The target was a universal stress protein from Negativicutes.

Target sequence: MTKNILVPVDGSKNSEDAIQKAIELAQACNAKLSFLYVANINQLAINACLTEAILESVTKAGDVILDRAMEAVPEGVEKEAFSETGSPAVVILDFLEEHDVDLVVMGSRGLGVMKGVLLGSVSQYVVEQAKCPVLVVK

Starting minibinder sequence: MEELLNRYRPYFIIEADDYYVDMRAPLEGQNLFHMIPASYSEAEIEKLLEEMRVIAAIIREPEKRYNQ

Backbone model:
Amino acid sequence: MTKNILVPVDGSKNSEDAIQKAIELAQACNAKLSFLYVANINQLAINACLTEAILESVTKAGDVILDRAMEAVPEGVEKEAFSETGSPAVVILDFLEEHDVDLVVMGSRGLGVMKGVLLGSVSQYVVEQAKCPVLVVK
Amino acid sequence: MEELLNRYRPYFIIEADDYYVDMRAPLEGQNLFHMIPASYSEAEIEKLLEEMRVIAAIIREPEKRYNQ
């Protein structure tokens, strides 16, 4: 039976929809929720030089996103928040190798993607490489 | 193997090759995916198929509690 659900979060509407679905499943399965925020340093390095101020801003944004996810979880559901840096797909797959995750619940796209027919590159890569089922919420 | 997969085709879209059993469940605004190595035994694959069927059922009827 599903015991640990991983929910990658990025603050987008897709991500928030994924959080709500994951909560429903955790209640139904009596499973733990693991929320993971990934600060995409590779994207930041391409677009601008990293500074302490930029990195701190990204870290603070992640803390807010994780706090909102944690606050949404009803009493009686085990929950934990994780914050990492790196390429989102790689960090997610590394998390799956380091933790005992039975289901991933994630959005199909990040911010700025409009079509509901296509998976984003992160979700497609996770679906292809994960050793557990992946629920993709549109 | 095909007999096993055929029992689950009412629940999933299943495509299998020499390397993977690729399973997808379209669920109103969502998709449940799993790629299972074809090297797994039929017993292991059946266990994973049944677990995925239960997850899909919960997603389809979230008001029901599945305590099994």

Every structure described here, and every gain, loss or lack of change in binding, was computed rather than measured.

The first candidate carried Y66N, in the binder's second helix, where Tyr66 had no consistent contact with the target. The predicted effect on binding was neutral. Asn66 formed no lasting contact either, which probably explained why the size of the side chain mattered so little. The starting design remained the running best.

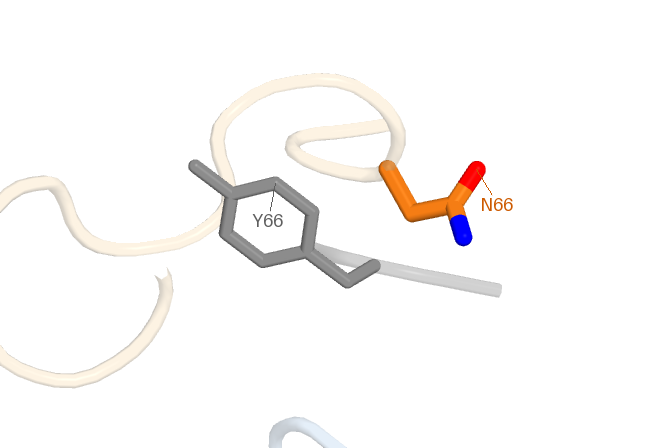
Y66N, with the old binder overlaid on the new pose, the old side chain gray and the new one orange; target residues, blue in close-ups, are too distant to appear. Throughout, dashed lines are the polar contacts of just the one model drawn; the text counts only contacts that most of the models share.

In the same helix, I55F replaced an isoleucine that grazed the target's Thr2, Leu103 and Pro133. Predicted affinity stayed about the same, and the edit was not kept. Phe55 rested against target Lys3, Asp102 and Leu103, while binder Val54 lost its contact with target Met1, so the larger ring may only have traded one patch of surface for another.

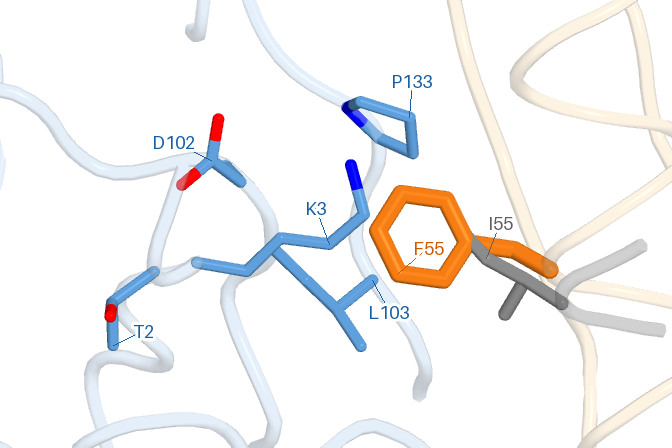
I55F with target Thr2, Lys3, Asp102, Leu103 and Pro133.

The edit M35R fell in the binder's third strand, where Met35 lay against target Glu128. This variant was predicted to be a far stronger binder and became the running best. Arg35 made only light contact with target Val127, Glu128 and Ala130. Elsewhere, binder Gln30 gained contact with target Leu135, and binder Val54 parted from target Met1. Packing did not explain so large a gain, but attraction between the positive arginine and the negative Glu128, which needs no close fit, was a plausible cause.

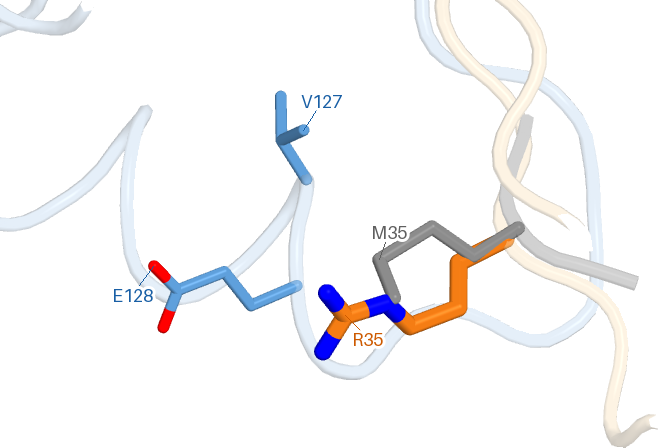
M35R with target Val127 and Glu128.

R35E then reversed the charge of the arginine lying near target Val127, Glu128 and Ala130. Against the running best, its modelled binding was judged far worse, and Arg35 was retained. The variant could not be placed reliably on the target, leaving no contacts to interpret. Repulsion from target Glu128 would fit the order at this position, with the positive side chain ahead of the neutral one and the negative one faring poorly.

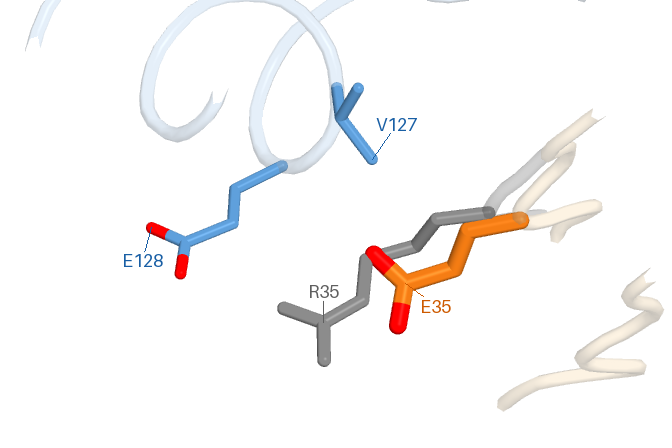
R35E with target Val127 and Glu128.

In the loop leading into the third strand, Q30G removed a side chain that contacted target Lys21, Leu135 and Val137. The computed effect on binding was favorable, and the edit was carried forward. Gly30 only brushed target Val136, Val137 and Lys138, so added packing was an unlikely explanation. Glycine can adopt backbone angles that other residues avoid, and it may have let the loop settle more easily beside the target's strand.

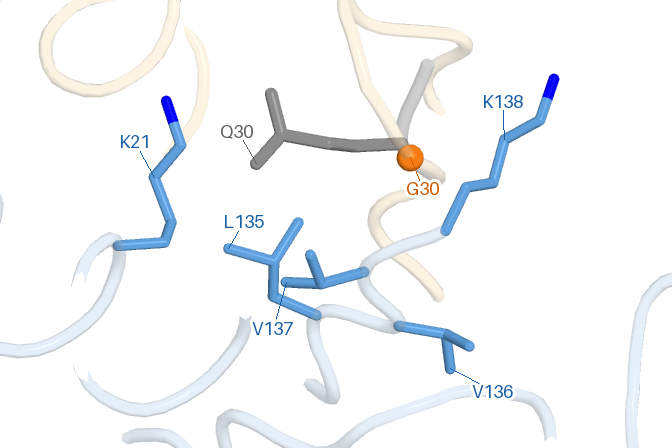
Q30G with target Lys21, Leu135, Val136, Val137 and Lys138.

The next candidate, H34F, altered a third-strand histidine that sat against target Cys132 and Pro133. Predicted affinity was essentially unchanged, so His34 stayed. Phe34 covered the same residues and also reached target Lys131, suggesting that either flat ring could lie along this target loop.

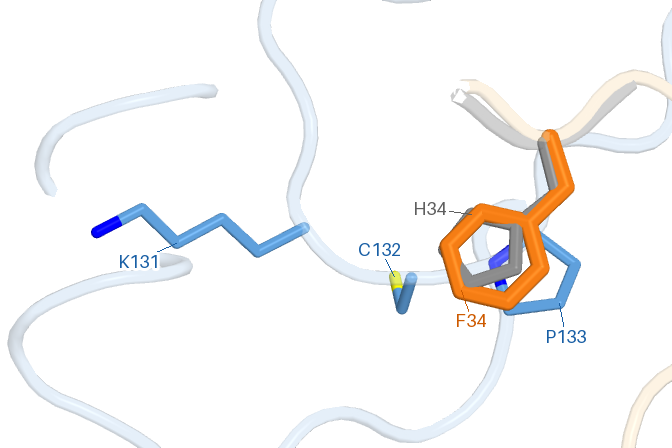
H34F with target Lys131, Cys132 and Pro133.

On the same strand, L32E substituted an acid for the leucine that met target Leu135. The variant was expected to be a far weaker binder than the running best and was set aside. No dependable model of the complex emerged. The likely reason was that a charged carboxylate would have to give up water to occupy a hydrophobic site, with little to repay that cost.

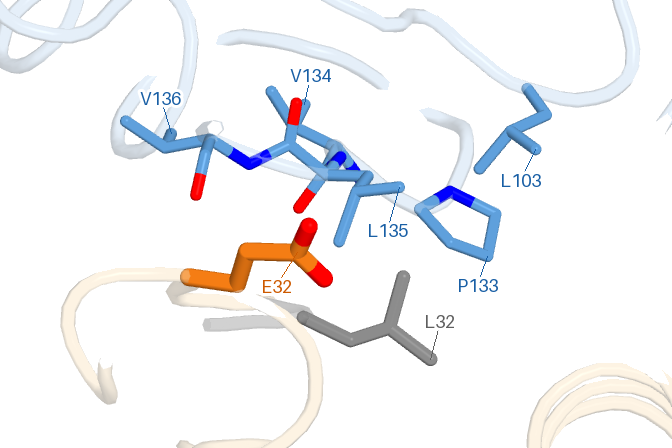
L32E overlaid on the earlier design's pose, with target Leu103, Pro133, Val134, Leu135 and Val136.

I58M changed a second-helix residue in loose contact with Leu25, Ala28 and Cys29 of a target helix. Its computed binding was judged equivalent to that of the running best, which kept Ile58. Met58 settled against target Cys29, but exchanging one medium-sized hydrophobic side chain for another apparently added little.

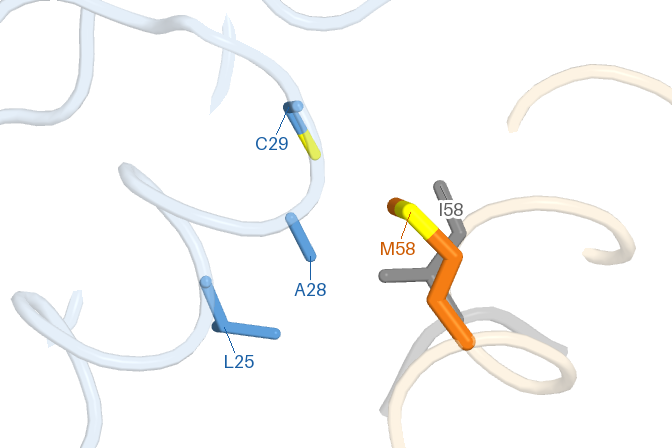
I58M with target Leu25, Ala28 and Cys29.

One helical turn further on, P62I replaced a proline that leaned on target Glu24. The predicted effect was favorable for binding, and this candidate became the running best. Ile62 kept the Glu24 contact and extended to target Leu25 and Ala28. The gain probably reflected better coverage of the nonpolar face of the target helix. Removing proline, which cannot donate a backbone hydrogen bond, may also have steadied the binder's own helix.

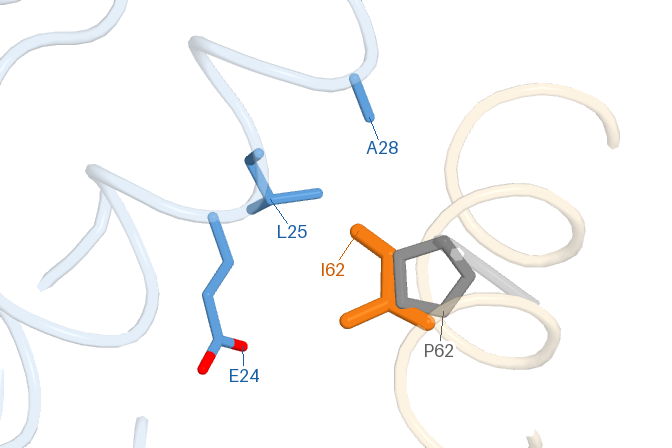
P62I with target Glu24, Leu25 and Ala28.

Earlier in that binder helix, M52F changed a methionine that had no persistent partner on the target. Predicted affinity went up, and Phe52 was adopted. Its ring lay against target Pro133, and binder His34 gained a hydrogen bond to the backbone of target Lys131. Aromatic rings often stack well on proline, and that pairing may have helped seat the binder against this target loop.

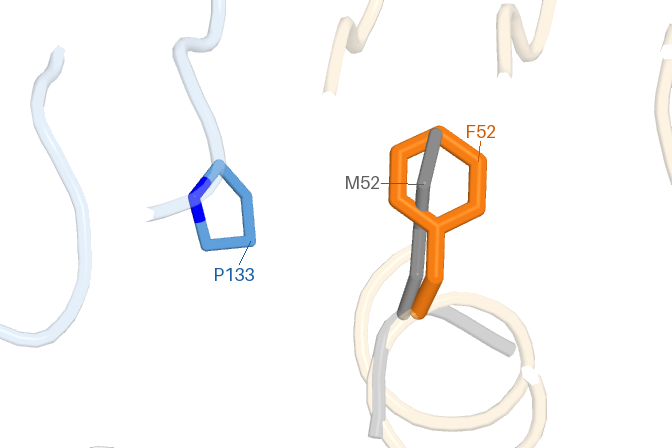
M52F with target Pro133.

The next candidate combined G29W with Y66N. In the binder's loop, Gly29 formed a backbone-to-backbone hydrogen bond with target Lys138, while Tyr66 by now rested on target Glu24. The double variant was modelled as a stronger binder than the running best, and both edits were carried forward. Trp29 preserved the backbone bond and spread across target Lys21, Glu24, Leu25 and Leu135. Asn66 hydrogen-bonded to target Glu24, and binder Ile55 gained contact with target Pro133. Burial of the large indole ring between the target's helix and strand seemed the likelier source of the gain, since Y66N alone had been neutral. That comparison came from a design in which position 66 did not engage the target, however, so a contribution from Asn66 remained possible.

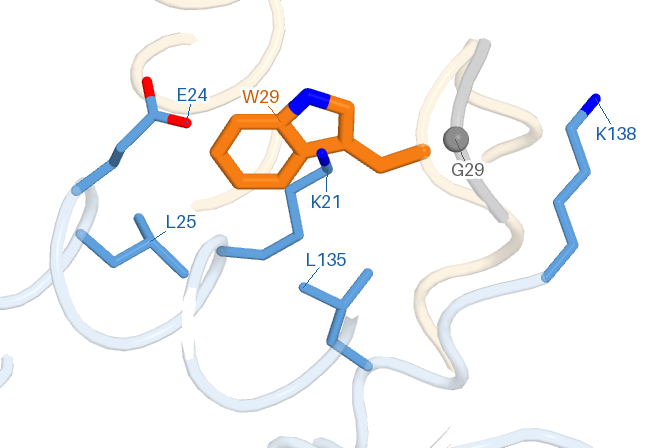
G29W with target Lys21, Glu24, Leu25, Leu135 and Lys138.

E28Q removed the charge from the neighboring loop residue, which only skimmed target Lys138. Compared with the running best, its predicted binding was about equal, and Glu28 was left in place. Gln28 made the same marginal contact, suggesting that any attraction between the original acid and the lysine counted for little.

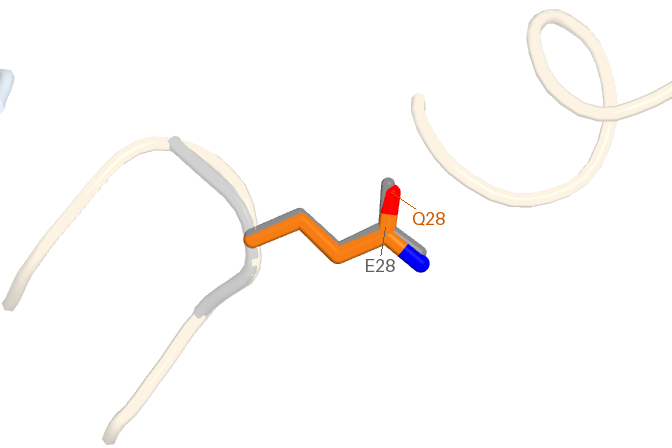
E28Q, with no target residue near enough to be drawn.

In the same loop, G30W put tryptophan in place of the glycine that lightly touched target Val136 and Lys138. The computed effect on binding was strongly unfavorable, and Gly30 was kept. The variant had no trustworthy bound structure. Since glycine had also outperformed glutamine, this position probably had little room for a side chain or required a backbone shape that larger residues resist.

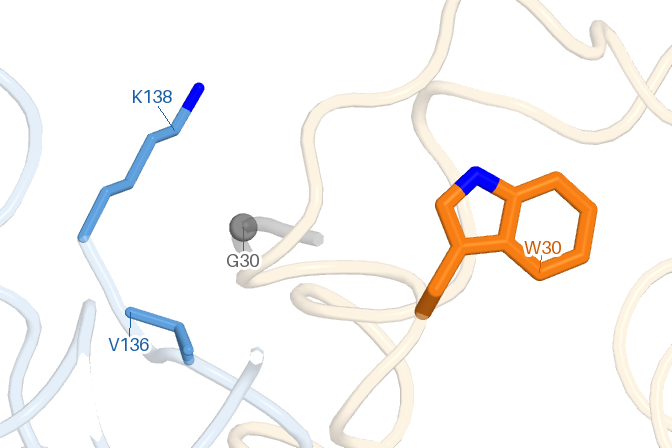
G30W overlaid on the earlier design's pose, with target Val136 and Lys138.

L32F enlarged the third-strand leucine that contacted target Leu135. Predicted affinity held roughly level, and the running best did not change. Phe32 reached target Leu103, Pro133, Val134 and Leu135, but binder Phe52 and Ile55 both lost contact with Pro133. The ring appeared to take over surface that its neighbors had already covered.

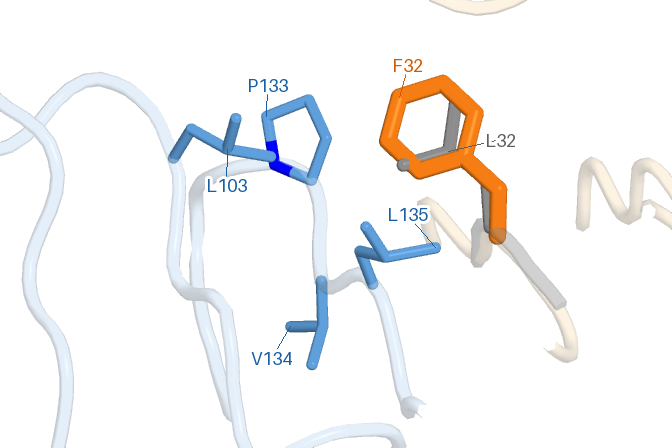
L32F with target Leu103, Pro133, Val134 and Leu135.

N31Y and H34M were made together in the third strand. Asn31 shared a backbone hydrogen bond with target Val136, and His34 bonded to the backbone of target Lys131 while lying against Cys132 and Pro133. The variant was predicted to be about as effective a binder as the running best, and neither edit was kept. Tyr31 retained the backbone bond and reached target Val117, whereas Met34 held the Cys132 and Pro133 contacts without the hydrogen bond. Binder Leu32 and Phe33 also gained contact with target Pro133 and Val117, respectively. The extra packing may have offset the lost bond, or each edit may have mattered little.

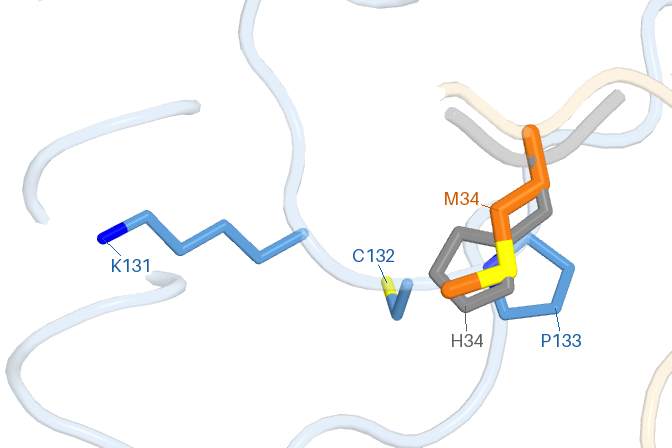
H34M with target Lys131, Cys132 and Pro133.

N31E placed an acid at the binder position whose backbone paired with target Val136. Its modelled binding was judged on a par with the running best, so Asn31 remained. Glu31 made the same hydrogen bond. Because this bond used only main-chain atoms, it was probably insensitive to the side chain, as its survival with tyrosine also suggested.

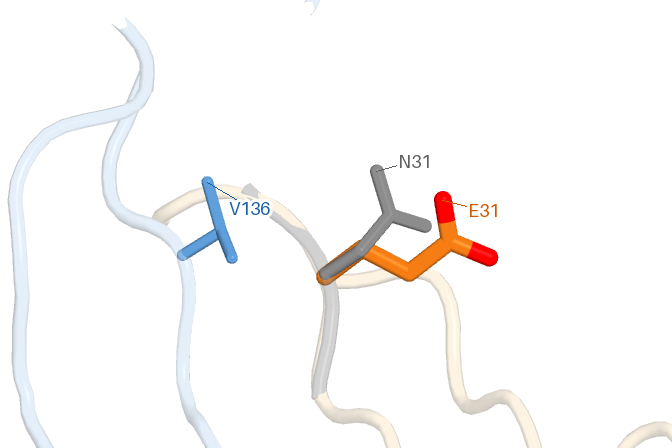
N31E with target Val136.

Another candidate paired L32F with I58L, at binder positions that then contacted target Leu135 and Cys29, respectively. The predicted effect on binding was neutral, and the pair was not adopted. Phe32 again spread over target Leu103, Pro133, Val134 and Leu135, while Leu58 met target Ala28 instead of Cys29. Binder Phe52 and Ile55 lost target Pro133, and binder Ile62 lost target Glu24. As with L32F alone, contacts seemed to have been redistributed without net benefit.

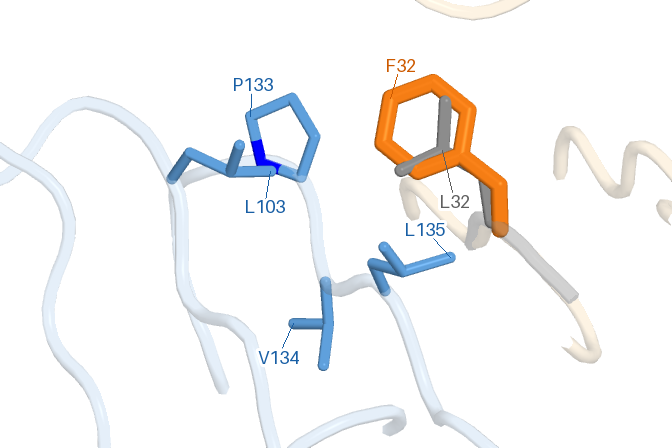
L32F in the double variant, with target Leu103, Pro133, Val134 and Leu135.

The best design overall carried G29W, Q30G, M35R, M52F, P62I and Y66N. It was predicted to bind far better than the starting design, and its interface was modelled with confidence.

Final minibinder sequence: MEELLNRYRPYFIIEADDYYVDMRAPLEWGNLFHRIPASYSEAEIEKLLEEFRVIAAIIREIEKRNNQ

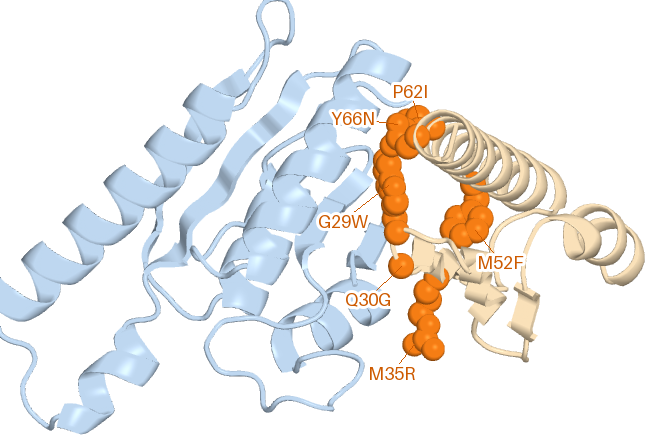
The whole final complex, with the target pale blue, the binder pale orange and the side chains that differ from the start shown as orange spheres.

The predictions favored a binder that paired a strand with the target's C-terminal strand and covered the hydrophobic surface beside it. Backbone hydrogen bonds joined binder positions 29, 31 and 33 to target Lys138, Val136 and Val134, respectively. Along that strand, the favored design had hydrophobic Leu32 on target Leu135, aromatic Phe33 on target Val127 and Val136, and His34 along the target loop from Lys131 to Pro133. A positive residue at binder position 35, near target Glu128, gave the largest predicted gain despite little direct contact. In the binder's loop, the preferred combination was a large aromatic residue at 29, reaching target Leu25 and Leu135, followed by glycine at 30.

From the binder's second helix, the predictions favored nonpolar side chains, with Phe52 and Ile55 on target Pro133, Ile58 on target Cys29, and Ile59 and Ile62 around target Leu25. Binder Asn66 added a hydrogen bond of uncertain value to target Glu24. Binder positions 28, 31, 34 and 58 tolerated the alternatives tried, and phenylalanine at 32 or 55 rearranged contacts without raising predicted affinity. The features to avoid were a negative charge at binder position 35, an acid in the hydrophobic site at 32, and a bulky side chain at 30.